# Designing a Minibinder Against Ferrous Iron Transporter B

The target is ferrous iron transporter B from Burkholderiaceae, and the sequence used may be a single domain of it.

Target sequence: MKHIRTKILATSLLLATMSPAAFAVDGTITFTGRVTGQTCTISGNGRPAGDFTIVLPTVTASTLNTAGNIAGRTPFNIRLTNCNPNTGNVAVHFEPGAAVDLGTGRLKNTVVNSPASGSTPAITGASNVQIGLLNSDMTNINVGAAFASQNSQRVAITSGAATLQYYAQYVATGAATLGTLQTSATYSIVYP

The binder is a minibinder of 63 residues. Starting design: MYDEPFDVIFLFDKSDPNYMEQVREYMETFGEDAIPIFESMDVVDESDDGVLVEVKFRVRYLD

Here is the predicted structure of the unmutated complex.
Amino acid sequence: MKHIRTKILATSLLLATMSPAAFAVDGTITFTGRVTGQTCTISGNGRPAGDFTIVLPTVTASTLNTAGNIAGRTPFNIRLTNCNPNTGNVAVHFEPGAAVDLGTGRLKNTVVNSPASGSTPAITGASNVQIGLLNSDMTNINVGAAFASQNSQRVAITSGAATLQYYAQYVATGAATLGTLQTSATYSIVYP
Amino acid sequence: MYDEPFDVIFLFDKSDPNYMEQVREYMETFGEDAIPIFESMDVVDESDDGVLVEVKFRVRYLD
């Protein structure tokens, strides 16, 4: 006696499909994403790596004594080489982080004040000043926003290379106080 | 070895007597395989609160 019950299972499946199936859900969450093979070698201001430092000019507090005043605009670039594929578009996403003021889209001064101690001088951070980032056309970048809302420029990759020109500048949020400034941003390359 | 042209804008304090030095310090931020070659510096606007300086240079990338 052979086991020939496998075809009866199709009949049971038809009985399951004869019941009206109603999808009663409270809502739908859709997750979308992408895994890409696009790569480039990254250089900040001609450095052999993507990590780099920008030294802003010393500015006087009188140039930053009213909210919205700007000073010390300084260029920087992110250069891409050896891109594969060797054509397409590229941009930088300036990411959210601890130094980012999401309300202004600028970078906060992260200097921590410390009093003088013995022969060690005081450390005093400048207040009422942030660092704004600009595209090559001098339009503002909303640092920390989602890429689609950030206004970060797109540049074409030509023969496996692209240079993205930016500027950093002081922006007063009130009458700036005397002190030092140090801040940072993280970034990623986006292939739109 | 090839050269890439740059045309960039600085904004300096009116009271900064040495903004040429600050441009030089900026160019020293380039890595050893990217050699900046200064070409020109021009004041393109002045106001009570700032000086806009256009700097043109090339970067020579070593192969």

Both the structures and the judgements of binding below were computed by a model, not measured in a laboratory.

## The first strand and the Arg79 corner

Step 1 changes isoleucine 9 to lysine. This binder residue sits in the first strand, where its side chain packs against the target's Met138 and its backbone hydrogen-bonds to the target's Tyr167. The change is predicted to be tolerated, with the modelled interaction about as strong as before. Since it brings no gain, the best design so far keeps Ile9. Lys9 shows the same two contacts in the model. A likely reason is that lysine's long carbon chain can stand in for isoleucine against Met138, while the backbone bond does not depend on the side chain.

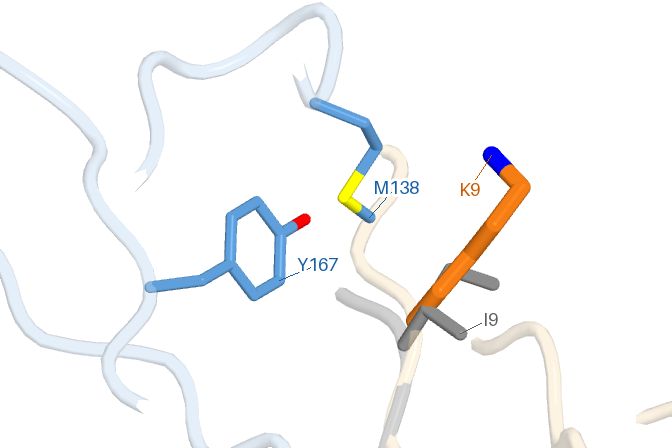
Isoleucine 9 to lysine, near the target's Met138 and Tyr167, with the old side chain in gray, the new one in orange and the target's residues in blue. Only one of the repeated predictions is pictured each time, with dashes for its possible hydrogen bonds; the discussion ignores those that don't recur across predictions.

Step 2 makes three changes together: glutamate 4 to aspartate, leucine 52 to methionine and tyrosine 61 to histidine. Glu4, in the first strand, forms a salt bridge with the target's Arg79 and a hydrogen bond to its Thr163. Leu52, in the third strand, only grazes Arg73. Tyr61, also in the third strand, packs against Arg79. Together the changes are expected to hurt, and none is carried forward. The model gives no reliable placement for the new version, so its contacts cannot be read. Aspartate keeps the negative charge but is shorter, which may make Arg79 harder to reach. The three changes are not separated, so the blame cannot be assigned.

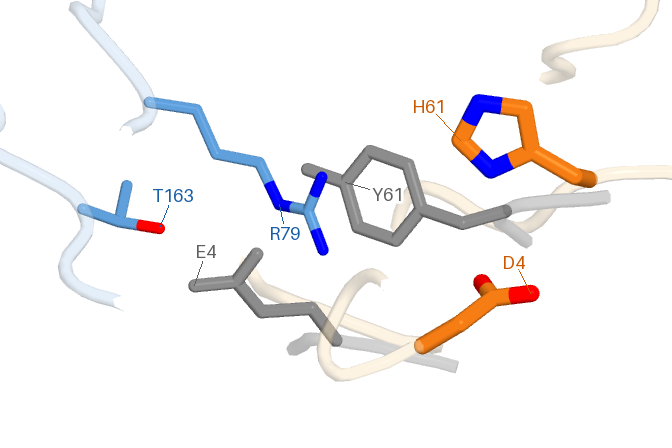
Glutamate 4 to aspartate and tyrosine 61 to histidine, laid onto the earlier design's pose beside the target's Arg79 and Thr163.

## The helix and the third strand

Step 3 changes glutamine 22 to phenylalanine. Gln22 lies in the binder's first helix and makes only marginal contact with the target's Pro57. With this single change the modelled interaction gets much stronger, and Phe22 becomes part of the best design so far. The new ring packs against the target's Val55, Leu56, Pro57 and Thr74. Elsewhere, the binder's Phe30 now packs on the target's Gly46. The gain probably comes from putting a large nonpolar ring against a mostly nonpolar patch, where glutamine's polar side chain found little to hold.

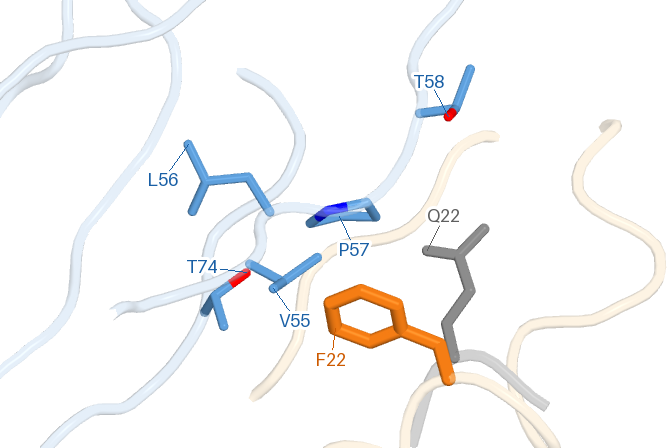
Glutamine 22 to phenylalanine, with the target's Val55, Leu56, Pro57, Thr58 and Thr74.

Step 4 changes glycine 50 to glutamine. Gly50 is in the third strand and has no lasting contact with the target. On its own, the change is predicted to be severely damaging, so Gly50 stays. The model does not settle on a trustworthy pose for the glutamine version, and the contacts offer no explanation for the size of the drop.

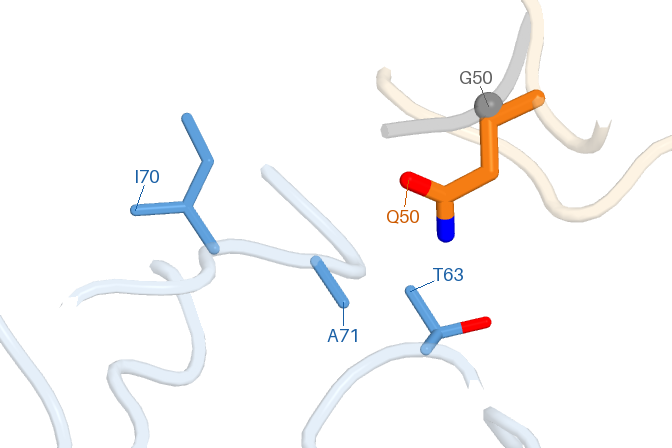
Glycine 50 to glutamine, laid onto the earlier design's pose near the target's Thr63, Ile70 and Ala71.

Step 5 combines three changes: isoleucine 9 to lysine, phenylalanine 30 to tyrosine and, once more, glycine 50 to glutamine. In the best design so far, Ile9 still packs on Met138 and bonds to Tyr167 through its backbone. Phe30, in a loop after the helix, packs on the target's Asn45 and Gly46. Gly50 still has no steady partner.

By the model, this trio is far more likely to bind, and all three changes are carried forward. Lys9 keeps its backbone bond to Tyr167, though its packing on Met138 is not seen in this model. Tyr30 keeps the packing on Asn45 and Gly46 and adds a hydrogen bond to the target's Asn77, plausibly because tyrosine offers a hydroxyl that phenylalanine lacks. Gln50 now hydrogen-bonds to the backbone of the target's Ile70.

There are shifts elsewhere too. The binder's Tyr26 gains packing on Thr74 and a hydrogen bond to the backbone of Pro75, while Asp13 loses a hydrogen bond to Thr63 and Tyr61 loses one to Arg79. The credit belongs to the group. Why glutamine 50 is acceptable here and not alone is something the contacts do not explain.

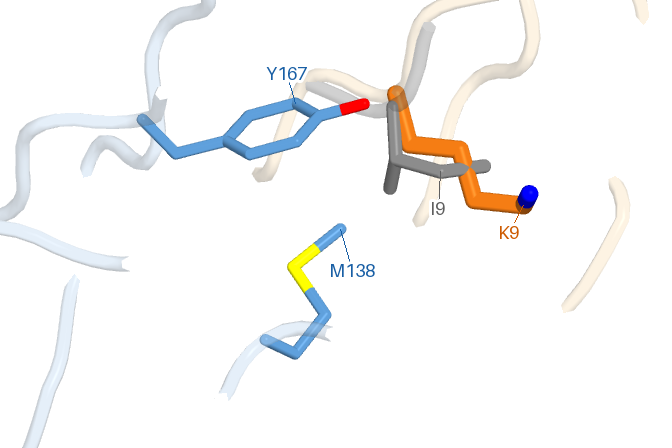
Isoleucine 9 to lysine, near the target's Met138 and Tyr167.

Step 6 changes threonine 29 to serine. Thr29 is in the first helix, and its backbone hydrogen-bonds to the target's Arg47. The change is expected to enhance affinity, by a clear margin though not a dramatic one, and Ser29 joins the best design so far. The backbone bond to Arg47 remains, and a further hydrogen bond to Arg47 appears. Serine keeps threonine's hydroxyl but is smaller, which may let it approach Arg47 more easily.

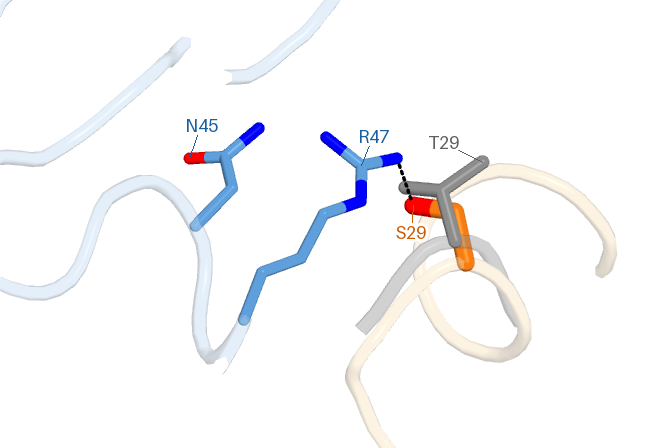
Threonine 29 to serine, with the target's Asn45 and Arg47.

## The first strand beside the helix

Step 7 changes phenylalanine 6 to alanine, lysine 9 to leucine and alanine 34 to isoleucine. Phe6, in the first strand, packs on the target's Asn77 and Thr163. Lys9 again packs on Met138, alongside its backbone bond to Tyr167. Ala34, in the second strand, packs on Gly46. The combination is predicted to be highly damaging, and the best design so far is unchanged. No dependable pose emerges, so there are no new contacts to compare. Alanine is much smaller than phenylalanine and may give up most of the packing at position 6, but the share of each change is unknown.

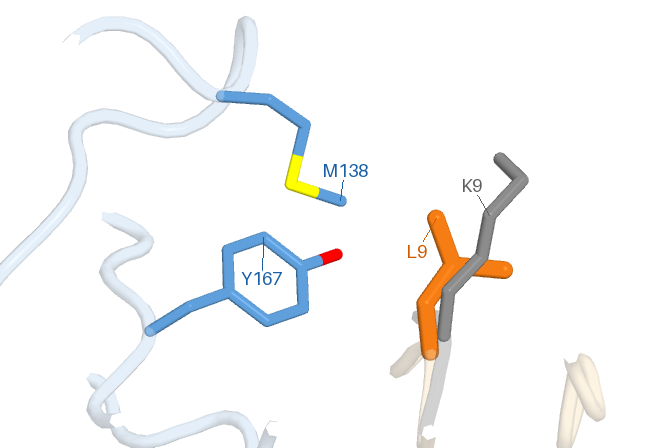
Lysine 9 to leucine, laid onto the earlier design's pose near the target's Met138 and Tyr167.

Step 8 returns to position 22 and changes phenylalanine to isoleucine. Phe22 packs against Val55, Leu56, Pro57 and Thr74 of the target. This one change is expected to reduce affinity greatly, and Phe22 is kept. The model cannot place the isoleucine version with confidence. As isoleucine is also nonpolar, greasiness alone does not seem to be enough here; the larger aromatic ring appears to matter.

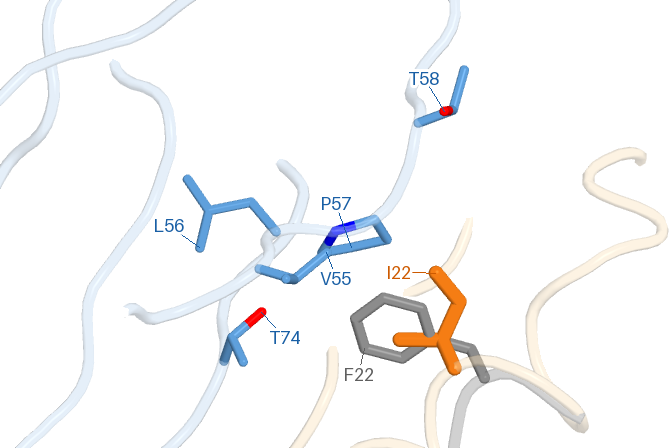
Phenylalanine 22 to isoleucine, laid onto the earlier design's pose with the target's Val55, Leu56, Pro57, Thr58 and Thr74.

Step 9 changes phenylalanine 6 to asparagine, leucine 11 to tyrosine and serine 29 to tyrosine. Phe6 packs on Asn77 and Thr163. Leu11, in the first strand, packs on the target's Ile70, Ala71 and Arg73, and its backbone pairs with the backbones of Gly72 and Arg73. Ser29 holds Arg47 through its hydrogen bonds. With all three replaced, the modelled interaction gets far weaker, and none is adopted. The predicted pose is too uncertain to show what the new residues touch. Tyrosine is much bulkier than serine and might crowd the spot near Arg47, though the result cannot be pinned on any one change.

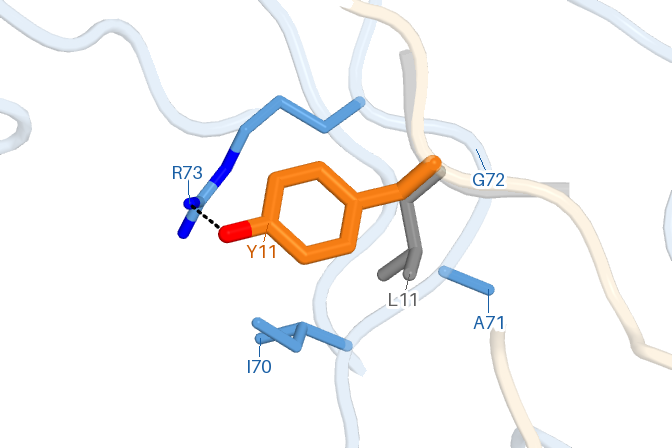
Leucine 11 to tyrosine, with the target's Ile70, Ala71, Gly72 and Arg73.

Step 10 changes phenylalanine 10 to tryptophan. Phe10 is in the first strand and packs on the target's Thr74 and Pro75. Although the change swaps one aromatic residue for another, it makes the design much less likely to bind, by the model, and Phe10 remains. Trp10 still packs on Pro75 but no longer on Thr74, and the whole pose shifts. The binder's Glu4 loses its salt bridge with Arg79, Leu11 loses its backbone bond with Gly72, and Asp13 no longer packs on Val59. Tryptophan's greater size is the probable cause, if it pushes the strand out of its earlier position.

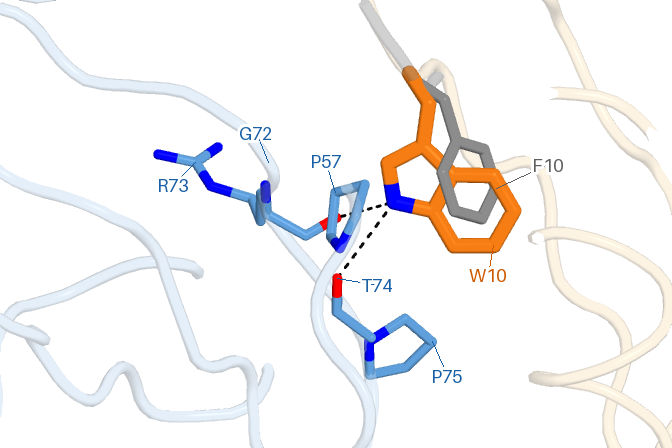
Phenylalanine 10 to tryptophan, with the old binder laid onto the new pose near the target's Pro57, Gly72, Arg73, Thr74 and Pro75.

Step 11 changes valine 8 to proline, phenylalanine 22 to asparagine and tyrosine 30 to leucine. Val8, in the first strand, packs on Pro75. Phe22 covers its patch of Val55, Leu56, Pro57 and Thr74, and Tyr30 packs on Asn45 and Gly46 while hydrogen-bonding to Asn77. The trio is predicted to be strongly disadvantageous, so all three original residues stay.

Pro8 still packs on Pro75, but Asn22 has only a fleeting contact with Pro57, and Leu30 packs on Asn77 alone. Tyr26 picks up contacts with the target's Phe76 and Gln165, while Glu4 loses packing on Thr163, Phe6 on Asn77 and Phe10 on Thr74. Small, polar asparagine is probably a poor substitute for the ring at position 22, though the other two changes may contribute as well.

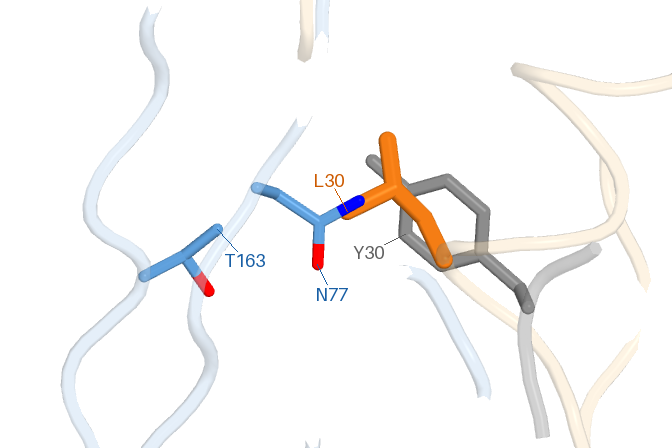
Tyrosine 30 to leucine, with the old binder laid onto the new pose near the target's Asn77 and Thr163.

## The Pro75 face and the loop at residue 30

Step 12 changes tyrosine 26 to threonine. Tyr26 lies in the first helix, packs on Thr74 and Pro75, and hydrogen-bonds to the backbone of Pro75. Losing it is expected to hurt badly, and Tyr26 stays in the best design so far. The threonine version has no pose the model trusts. Threonine has a hydroxyl but no aromatic ring, so it probably cannot cover Pro75 in the same way.

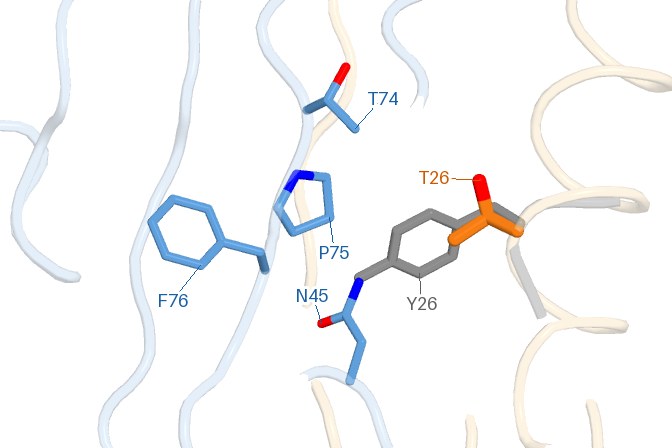
Tyrosine 26 to threonine, laid onto the earlier design's pose near the target's Asn45, Thr74, Pro75 and Phe76.

Step 13 changes tyrosine 2 to threonine, lysine 9 to leucine and tyrosine 30 to asparagine. Tyr2, at the start of the first strand, hydrogen-bonds to Arg79. Lys9 has its usual contacts with Met138 and Tyr167, and Tyr30 touches Asn45, Gly46 and Asn77. The modelled interaction becomes much weaker, and nothing is carried forward.

Thr2 has no stable partner, and Asn30 merely skims Gly46 and Asn77. Leu9, by contrast, keeps both of lysine's contacts. Phe6 loses its packing on Asn77, and Tyr26 loses both its packing on Thr74 and its bond to the Pro75 backbone. The smaller side chains at positions 2 and 30 may simply reach less of the target, but their effects are not separated from that of Leu9.

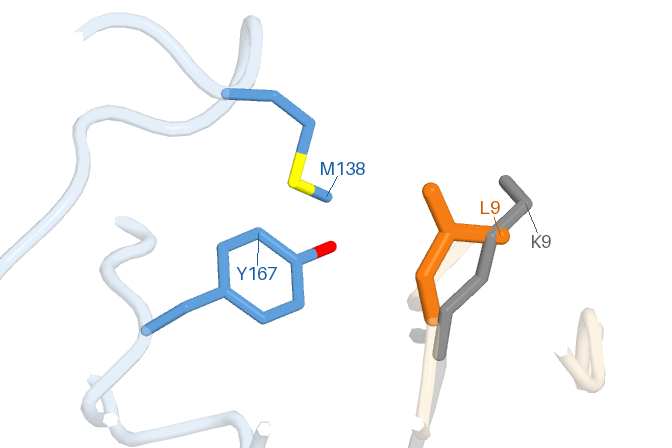
Lysine 9 to leucine, with the target's Met138 and Tyr167.

Step 14 changes phenylalanine 10 to glutamate. Phe10 packs on Thr74 and Pro75. The substitution is predicted to be very damaging, and Phe10 is retained. No firm pose is available for the new version. A negative charge is a poor match for nonpolar Pro75, which probably accounts for much of the loss.

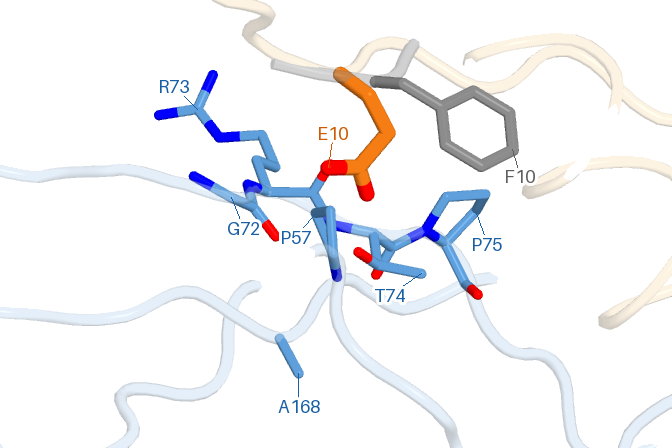
Phenylalanine 10 to glutamate, laid onto the earlier design's pose near the target's Pro57, Gly72, Arg73, Thr74, Pro75 and Ala168.

Step 15 changes tyrosine 30 to lysine. Tyr30 packs on Asn45 and Gly46 and hydrogen-bonds to Asn77. This single change makes the modelled interaction far weaker, so Tyr30 stays. The contacts of Lys30 cannot be read, as the model is unsure of the pose. Lysine is long and polar but has no aromatic ring, which is likely what this position misses.

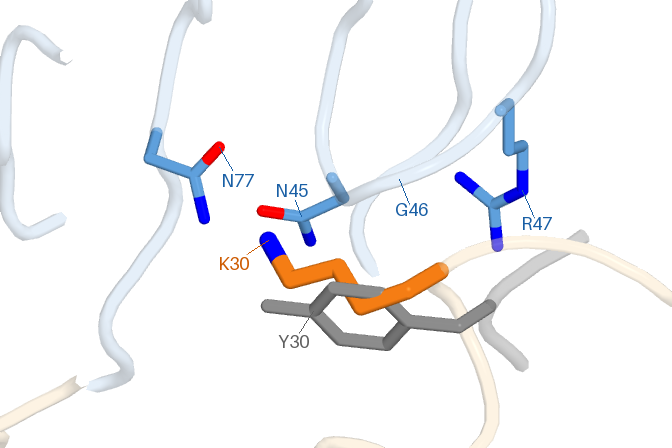
Tyrosine 30 to lysine, laid onto the earlier design's pose near the target's Asn45, Gly46, Arg47 and Asn77.

## The final design and what this target wants

The overall best is the design reached at step 6. It carries Lys9, Phe22, Ser29, Tyr30 and Gln50, and is predicted to bind far more strongly than the starting design.

Final design: MYDEPFDVKFLFDKSDPNYMEFVREYMESYGEDAIPIFESMDVVDESDDQVLVEVKFRVRYLD

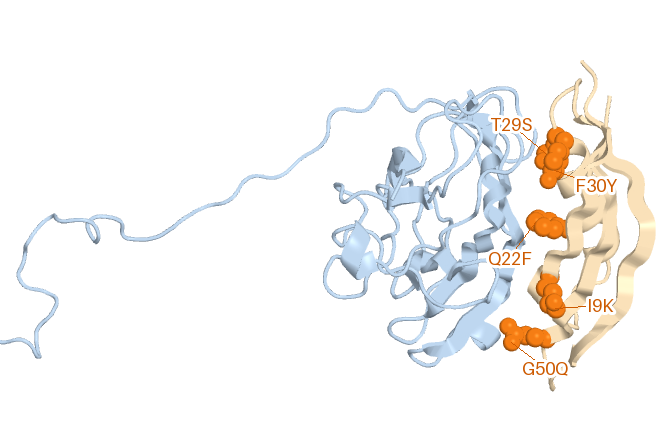
The whole final complex, with the target in pale blue, the binder in pale orange and the side chains that differ from the start as orange spheres.

The predictions favor a binder that lays aromatic rings on the target's nonpolar patches. Position 22 is the clearest case: phenylalanine is strongly preferred over both glutamine and isoleucine for covering Val55, Leu56, Pro57 and Thr74. Position 10 also wants phenylalanine, against Thr74 and Pro75; tryptophan and glutamate are each predicted to be far worse. Position 26 favors tyrosine over threonine.

At position 30, an aromatic residue suits the surface around Asn45 and Gly46, and tyrosine can also bond to Asn77. Lysine is best avoided there. Leucine and asparagine look unpromising too, but were tried only alongside other changes.

Near Arg47, a small hydroxyl residue at position 29 is favored, serine over threonine. At the Arg79 corner, the model keeps Glu4, Tyr2 and Tyr61 in contact with the arginine, but their replacements came only in groups, so the value of each is uncertain. The same caution applies to Phe6, Val8, Leu11 and Ala34, whose present side chains are the safer choice.

Position 9 is more forgiving. Isoleucine and lysine are predicted to be about equal in the starting design, and leucine was never tested alone. Position 50 depends on its surroundings: glutamine is expected to hurt by itself, yet belongs to a trio that helps greatly. A change there is best judged together with its companions.